# Designing a minibinder against an archaeal DUF192 domain

A tryptophan in a loop rich in phenylalanines was the most distinctive residue of the site, on a DUF192 domain-containing protein from a Candidatus Woesearchaeota archaeon. Structures and binding outcomes alike came from computation, and none was measured.

Target sequence: MIFNKRTGKILSQKEKFCYGLFSQLKGLMFSKRKNLVFIFDRERNVSLHNWFVFFPIDVLFLDKEKRIIEIKIGLRPFEFYFAKKKAKYLVELGEQKSGLCQIGDILKW

Starting binder: GAVPDDDDDDDEETEEEREERLLEFVADLAAKYAAAFAKLGGGEELKEAYKEAAELLKKFEDSPAAKKALEQVEKILQ

Predicted complex (target, then binder):
């Protein structure tokens, strides 16, 4: 369960955690709408793709304190996105509830 | 999906070059999934998704990885 510390609202009831490079590259490829959390080994520059994902997603970029530092709303199928800030965690919201948070919010799970 | 980049290797890389490099990773993974999907007897509903992917992959015809992925996708669509 992922929730916003500021508001107490739930962003995700069920999510999958992706620790390895393979699961992170795969992301939501060939999947139904669901939410993923990517755990990197340190703060990293991140390149995103939505190839073989057939619905738009929202993406949250988090620093090591789980603070939202960058948001991409509505990454479309077959698009790329290159993060502007380094992230320790990345949240792919297949369920697109980014409206429940904003830059600077701290997430908990 | 996402790829964490090394800190220093992107200084000279254009956005177009970054897209091509990322597409190479994605196309290789997609080829592996297409081969596995064909082995498991994939359904008609997934064929529509693969048709859309094939049309987009044709836009990258100069990429060896995209060309390889397109061959696998077209094999599934037959």
């Amino acid at each position: 369960m992922i929730f916003n510390k500021r508001t107490g609202k739930i962003l995700s009831q069920k999510e999958k955690f992706c620790y390895g490079l393979f699961s992170q590259l795969k992301g939501l490829m060939f999947s139904k709408r669901k939410n993923l959390v990517f755990i990197f080994d340190r703060e990293r520059n991140v390149s995103l793709h939505n190839w073989f994902v057939f619905f738009p997603i929202d993406v949250l970029f988090l620093d090591k304190e789980k603070r939202i530092i960058e948001i991409k709303i509505g990454l479309r199928p077959f698009e790329f996105y290159f993060a502007k800030k380094k992230a320790k965690y990345l949240v792919e919201l297949g369920e697109q509830k980014s409206g429940l948070c904003q830059i600077g919010d701290i997430l908990k799970w | 999906g996402a790829v964490p980049d090394d800190d220093d290797d992107d200084d000279e890389e254009t956005e177009e070059e970054r897209e091509e490099r990322l597409l190479e990773f994605v196309a290789d993974l997609a080829a592996k999934y297409a081969a596995a999907f064909a082995k498991l007897g994939g359904g008609e509903e997934l064929k529509e998704a693969y048709k859309e992917a094939a049309e987009l992959l044709k836009k990258f015809e100069d990429s060896p990885a995209a060309k390889k992925a397109l061959e696998q996708v077209e094999k599934i669509l037959q």

The binder's first four residues formed a short strand that paired with the target's backbone at Ser47 and His49. An acidic loop led into two helices, which covered that tryptophan, Trp51, and the target's nearby Phe30, Phe52, Phe54, Phe78 and Phe80. Each mutant carried swaps in the binder and was compared with the incumbent, the best design up to that point.

## The acidic loop and the helical face

The consequence of D5E and Y50M was stronger predicted binding. In the binder's loop, Glu5 kept the aspartate's backbone hydrogen bond to target Asn45, and its longer side chain added packing and a hydrogen bond at target Ser47. In the second helix, Met50 touched target Phe52 as well as Phe30, which the tyrosine had already reached, although binder Leu22 lost target His49. Either swap could have supplied the gain, and both were carried forward.

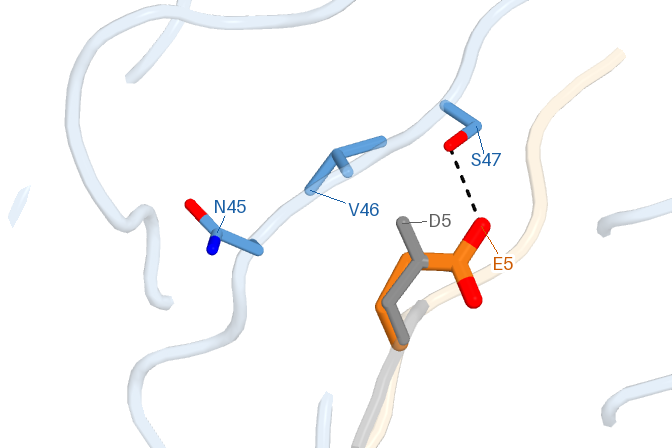
D5E beside target Asn45, Val46 and Ser47, with the old side chain gray, the new one orange and target residues blue. Each close-up shows one of several predicted models, with close polar atoms joined by dashes; a bond that most other predictions lack is treated as absent in the text.

The bottom line on V26L was poorer predicted binding. Val26, in the binder's first helix, had rested against target Met29, His49 and Phe52. The mutant could not be placed reliably, so its contacts were unknown. The longer side chain may have been hard to accommodate in this version of the binder.

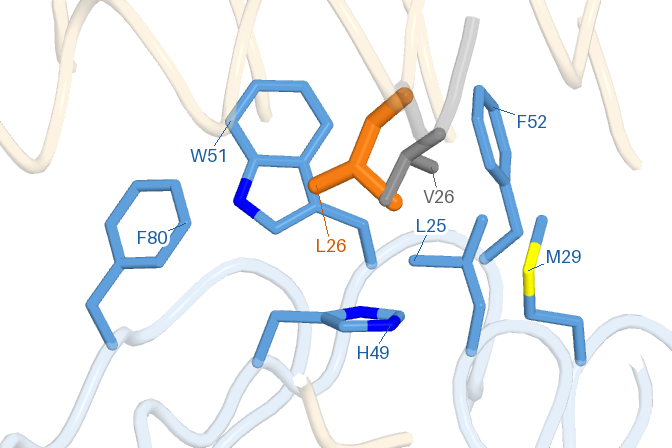
V26L among target Leu25, Met29, His49, Trp51, Phe52 and Phe80.

Owing to R18L, the modelled complex weakened. Arginine and leucine both lay against target Phe82 from this first-helix position, and binder Glu52 even gained a contact with target Phe54. The contacts did not explain the loss, though leucine lacks the polar tip with which Arg18 had bonded to target Ser47 in the starting design.

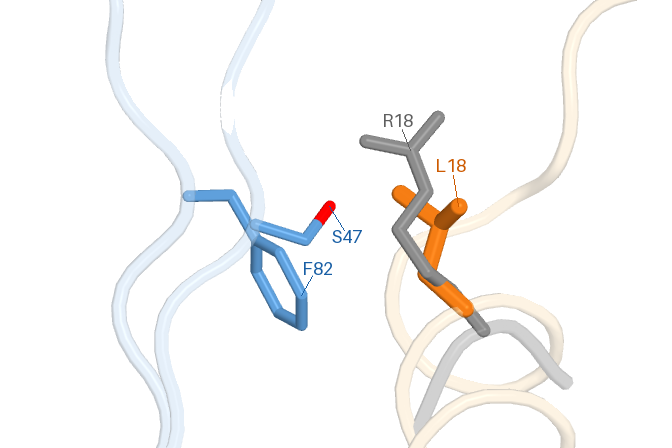
R18L near target Ser47 and Phe82.

Together, A2S, D7M and L23P greatly weakened predicted binding and left the binding mode uncertain. Binder Ala2 had bonded to the backbone of target Gln24 and Leu25 and nestled against Phe38. Binder Asp7 had formed a salt bridge with target Lys86, and binder Leu23 had covered target Trp51 and Phe80. A hydroxyl in a greasy spot, a lost charge and a proline within a helix were all plausible causes.

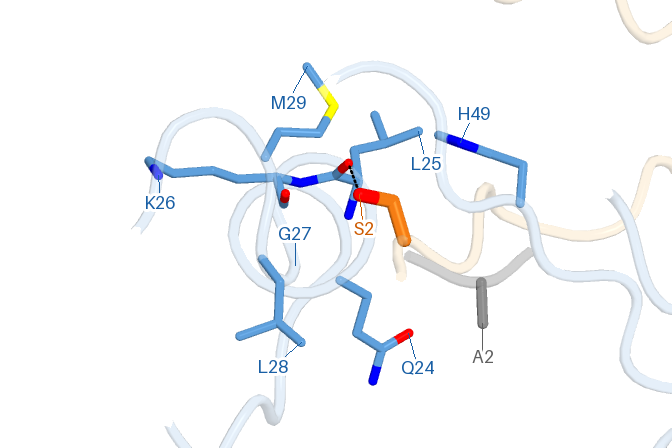
A2S with target Gln24 through Met29 and His49.

For D6I and L46V, the bottom line was poorer predicted binding. The binder's loop lost its salt bridge from Asp6 to target Arg44, which isoleucine only grazed. In the second helix, Leu46 had reached target Phe30, whereas the shorter valine made no lasting contact. Binder Leu22 regained target His49, but Glu5 stopped packing against target Ser47.

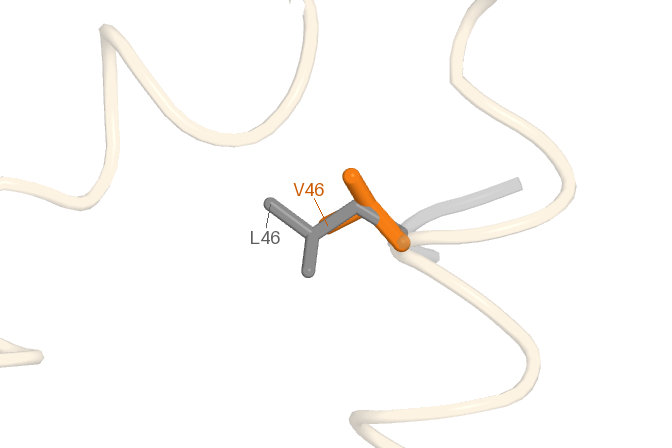
L46V, with the old binder laid onto the new pose and no target residue close enough to draw.

With D6A and L56M, the modelled complex held about as well as before, and the incumbent was retained. The salt bridge to target Arg44 disappeared again, but binder Glu5 bonded to that arginine through a backbone hydrogen bond and Asp7 paired with target Arg42. In the second helix, Met56 added target Trp51 to the leucine's contact with Phe78. The Asp6 bridge therefore seemed dispensable when other contacts could compensate.

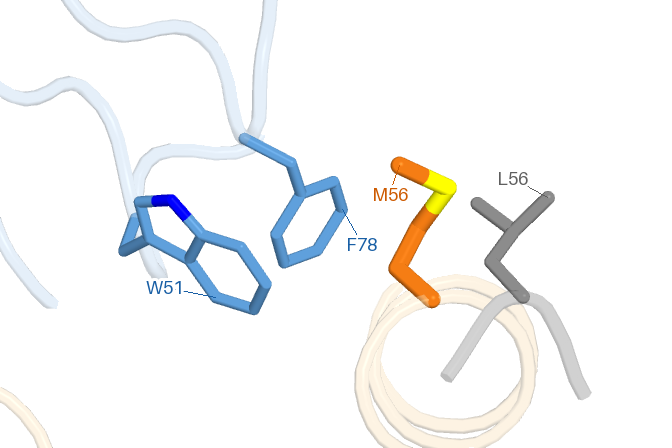
L56M beside target Trp51 and Phe78, with the old binder laid onto the new pose.

## The strand and the first helix

The consequence of E5Y and V26W was a large drop in predicted binding, with no dependable model of the complex. Tyrosine replaced the binder carboxylate that had bonded to target Ser47. Tryptophan put the largest side chain where valine had fitted among target Met29, His49 and Phe52. Crowding was a likely factor, but the two effects could not be separated.

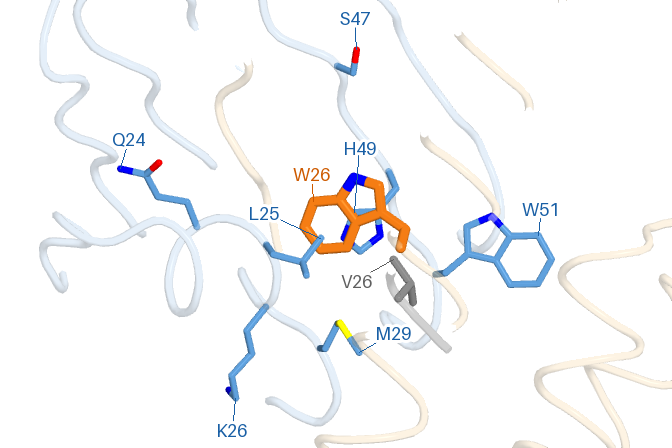
V26W near target Leu25, Met29, His49 and Trp51, with the mutant laid onto the earlier design's pose.

Predicted binding was far poorer with P4V, V26T and M50Y, and the mutant's position on the target was unresolved. Binder Pro4 had sat against target Leu21, Phe40 and Arg44, and valine gave up its rigid ring. Threonine brought a hydroxyl into the largely nonpolar surroundings of binder position 26, while tyrosine displaced the flexible methionine from target Phe30 and Phe52. Any of these could have contributed.

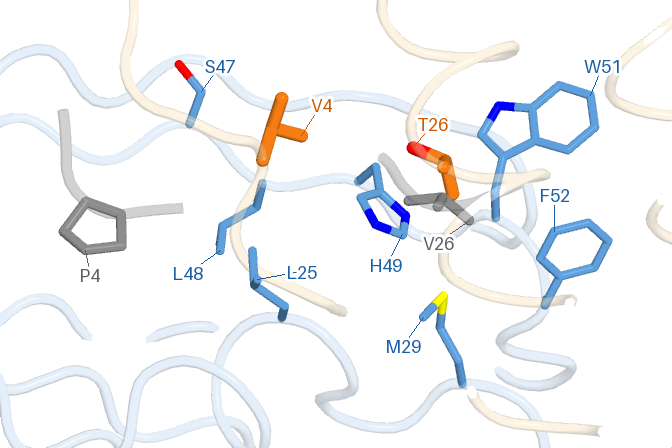
V26T and P4V, with target residues including Leu25, Met29, Ser47, His49 and Phe52.

Owing to R18Q, L22F and L29R, the modelled complex weakened sharply and lost its defined arrangement. Along the binder's first helix, Arg18 had met target Phe82, Leu22 had met Ser47 and Phe80, and Leu29 had met Leu25, Lys26 and Met29. Arginine at position 29 would place a charge among hydrophobic groups and beside a lysine, although added bulk at 22 or the shorter residue at 18 may also have mattered.

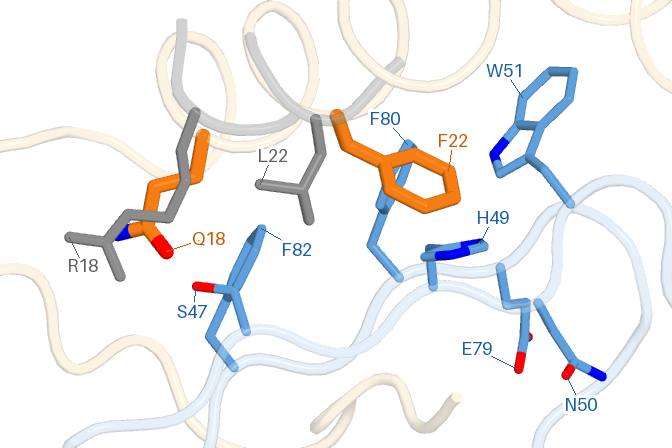
L22F and R18Q near target Ser47, His49, Phe80 and Phe82, with the mutant laid onto the earlier design's pose.

A2E and E19A resulted in much weaker predicted binding and no trustworthy structure. Glutamate was long and charged for the spot where binder Ala2 had tucked against target Phe38. In the first helix, alanine removed most of the side chain that Glu19 had laid across target Phe80 and Phe82.

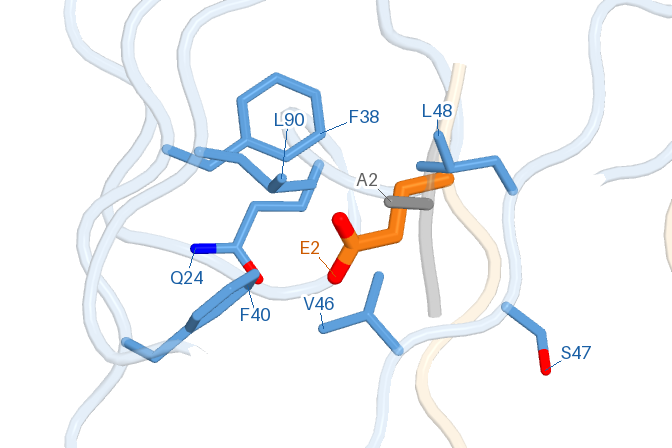
A2E among target Gln24, Phe38, Phe40, Leu48 and Leu90.

## Both helices and the strand pocket

The bottom line on F25P, A49G and E52K was improved predicted binding. Binder Pro25 touched target Leu25, as the phenylalanine had. In the second helix, Gly49 gave up the alanine's packing on target Phe54 and merely brushed Phe54 and Phe78. Binder Lys52 lay against target Phe78, probably through its hydrocarbon stem, where glutamate had made no persistent contact in the incumbent.

Elsewhere, binder Phe37 gained target Phe30 and Leu56 gained target Trp51. Proline and glycine usually destabilize helices, so a small repositioning may have been involved, but no single swap could be credited. All three entered the incumbent.

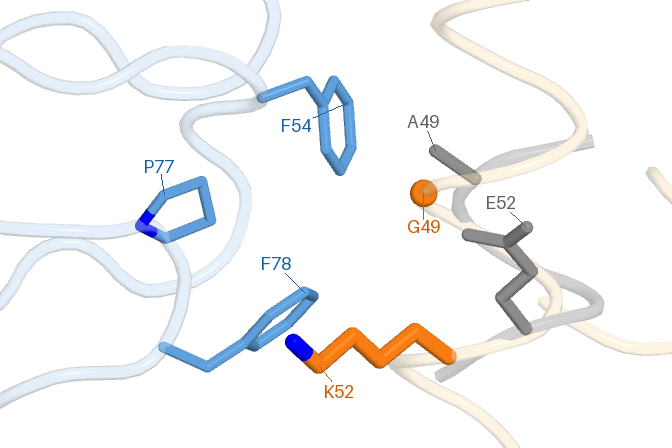
A49G and E52K near target Phe54, Pro77 and Phe78, with the old binder laid onto the new pose.

Owing to A2L and E19L, the complex was predicted to be much weaker, and no convincing pose emerged. The methyl group of binder Ala2 had fitted against target Phe38 and Leu48, and leucine, though suitably nonpolar, may have been too large. The second swap removed the charge of binder Glu19 beside target Phe80 and Phe82, and could also have been responsible.

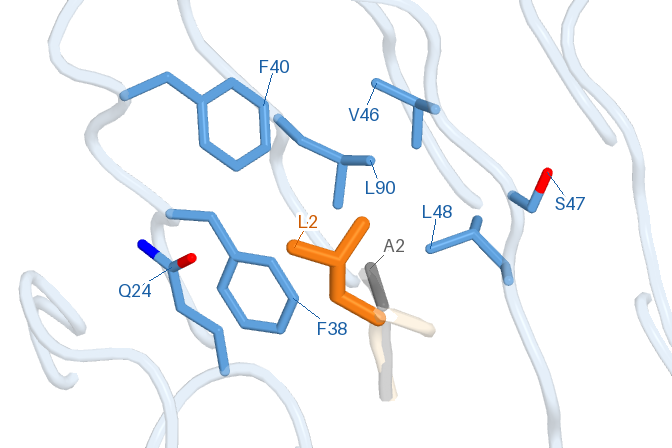
A2L among target Gln24, Phe38, Phe40, Leu48 and Leu90.

The consequence of L23F and L46E was weakened predicted binding. Binder Phe23 kept the leucine's contact with target Trp51 and added Phe80, but neighboring Val26 lost target Phe52. Binder Leu46 had packed against target Phe54, which glutamate scarcely reached. As with valine earlier, losing the leucine's hydrophobic reach may have been costly, though neither change was tested alone.

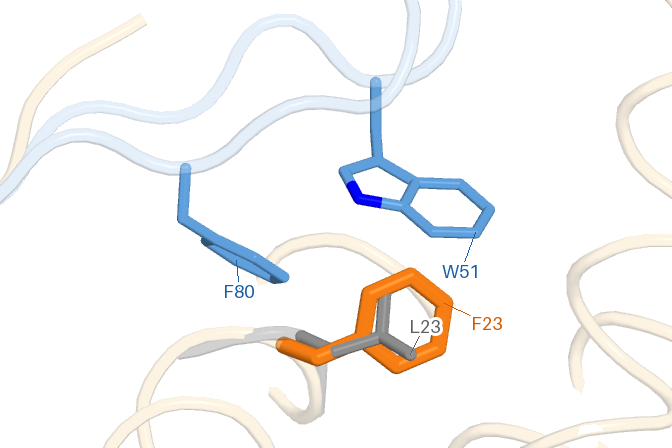
L23F beside target Trp51 and Phe80.

V3M, L23H and P25Y together gave far poorer predicted binding, and the interface could not be modelled with confidence. Binder Val3 had paired with the backbone of target Ser47, and methionine is less inclined than valine to form a strand. Histidine made the binder's contact with target Trp51 more polar, and tyrosine returned a large ring to the position facing target Leu25.

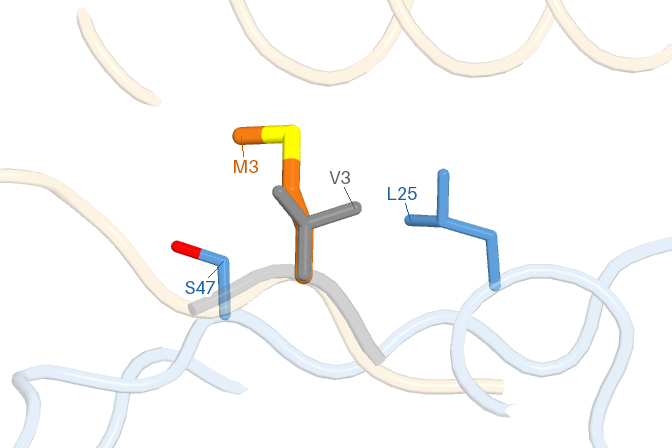
V3M near target Leu25 and Ser47.

Owing to V26L and L56I, the modelled complex strengthened, and both swaps were kept. Binder Leu26 retained target His49 and exchanged Met29 and Phe52 for Leu25, Trp51 and Phe80. Binder Ile56 covered target Trp51 and Phe78 just as leucine had, and Glu45 gained target Phe54. V26L alone had lowered predicted binding earlier, so its value apparently depended on context. The adjacent Pro25, the other intervening swaps or Ile56 may have allowed it to fit.

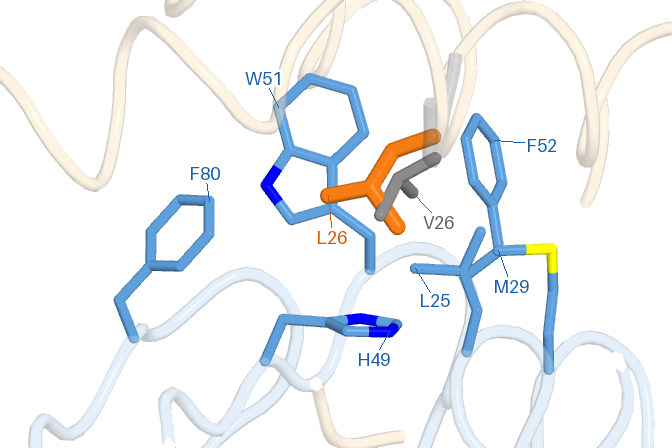
V26L among target Leu25, Met29, His49, Trp51, Phe52 and Phe80.

R18M and L23N led to a steep fall in predicted binding and an uncertain pose. Methionine could not reproduce the hydrogen bond from binder Arg18 to target Ser47, even if it could still cover Phe82. Asparagine offered a small polar amide to target Trp51 in place of the nonpolar surface of binder Leu23.

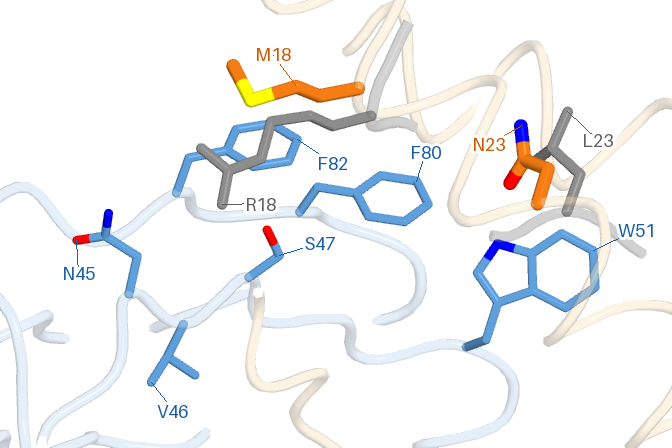
R18M and L23N, with target residues including Ser47, Trp51, Phe80 and Phe82.

The bottom line on A2L and R18Y was much poorer predicted binding, again without a reliable placement. Tyrosine replaced the flexible binder arginine that had spanned target Ser47 and Phe82, and leucine enlarged the side chain facing target Phe38. Every replacement of Ala2 had accompanied a large loss, which suggested a tight pocket, although each had come with other swaps.

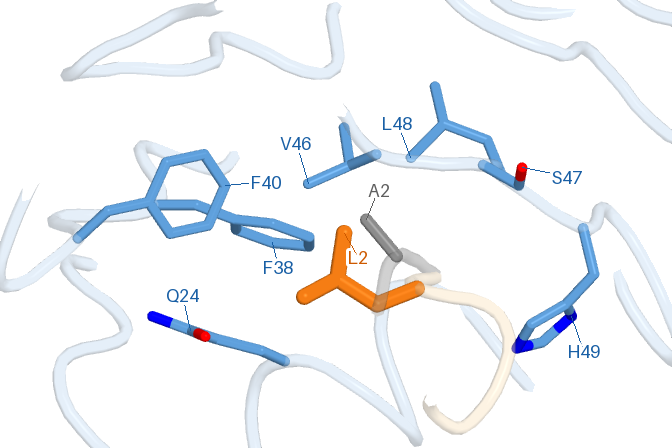
A2L among target Gln24, Phe38, Phe40, Leu48 and His49.

## The second helix and the phenylalanine patch

With E45R, the complex was predicted to strengthen, and the mutant became the incumbent. Both glutamate and arginine packed against target Phe54, so the contacts alone did not account for the gain. Arginine may have made a cation–π interaction with the ring, or better complemented the binder's many acidic residues.

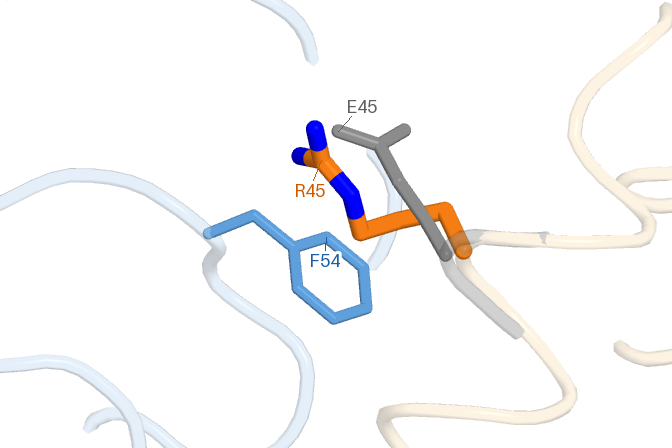
E45R beside target Phe54.

The consequence of M50Y was greatly weakened predicted binding. Tyrosine still touched target Phe52, as methionine had, but binder Ala30 lost target Phe30 and binder Phe37 lost target Phe54. The rigid ring probably disturbed the packing of the first helix. This single reversal supported a role for Met50 in the first mutant's gain, although the background had since changed.

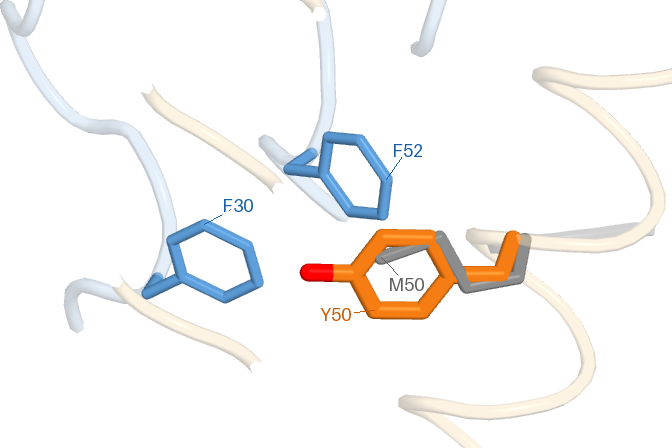
M50Y near target Phe30 and Phe52.

## The complete interface

The best design carried D5E, F25P, V26L, E45R, A49G, Y50M, E52K and L56I. It had a confidently modelled interface and was predicted to bind far better than the starting binder.

Final binder: GAVPEDDDDDDEETEEEREERLLEPLADLAAKYAAAFAKLGGGERLKEGMKKAAEILKKFEDSPAAKKALEQVEKILQ

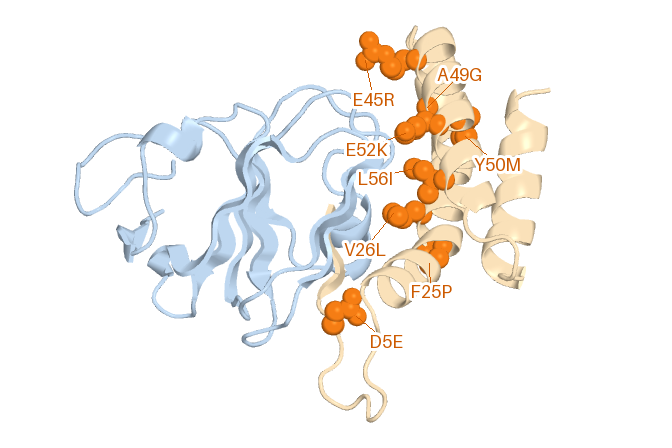
The final complex, with the target pale blue, the binder pale orange and side chains that differ from the start shown as orange spheres.

The predictions favored a binder that paired a short strand with target Ser47 and His49, keeping a small Ala2 against target Phe38 and Pro4 against Phe40. Beside the strand, they favored polar reach, with binder Glu5 and Arg18 bonding to target Ser47 and Asp7 pairing with target Arg42 and Lys86.

On the helices, they favored medium-sized hydrophobic side chains: binder Leu23, Leu26, Ile56 and Leu57 around target Trp51, Leu29 against Met29, Leu46 against Phe30 and Met50 against Phe52. Long basic residues suited the edges, with binder Arg45 at target Phe54 and Lys52 at Phe78.

The clearest changes to avoid were tyrosine at binder position 50 and leucine at 18, each tested alone. Combined swaps also argued, less firmly, against enlarging position 2, shortening 46, placing polar groups at 23, 26, 29 or 46, and putting bulky rings at 22 or 26. Leucine at 26 was favored only in the company of the other retained swaps.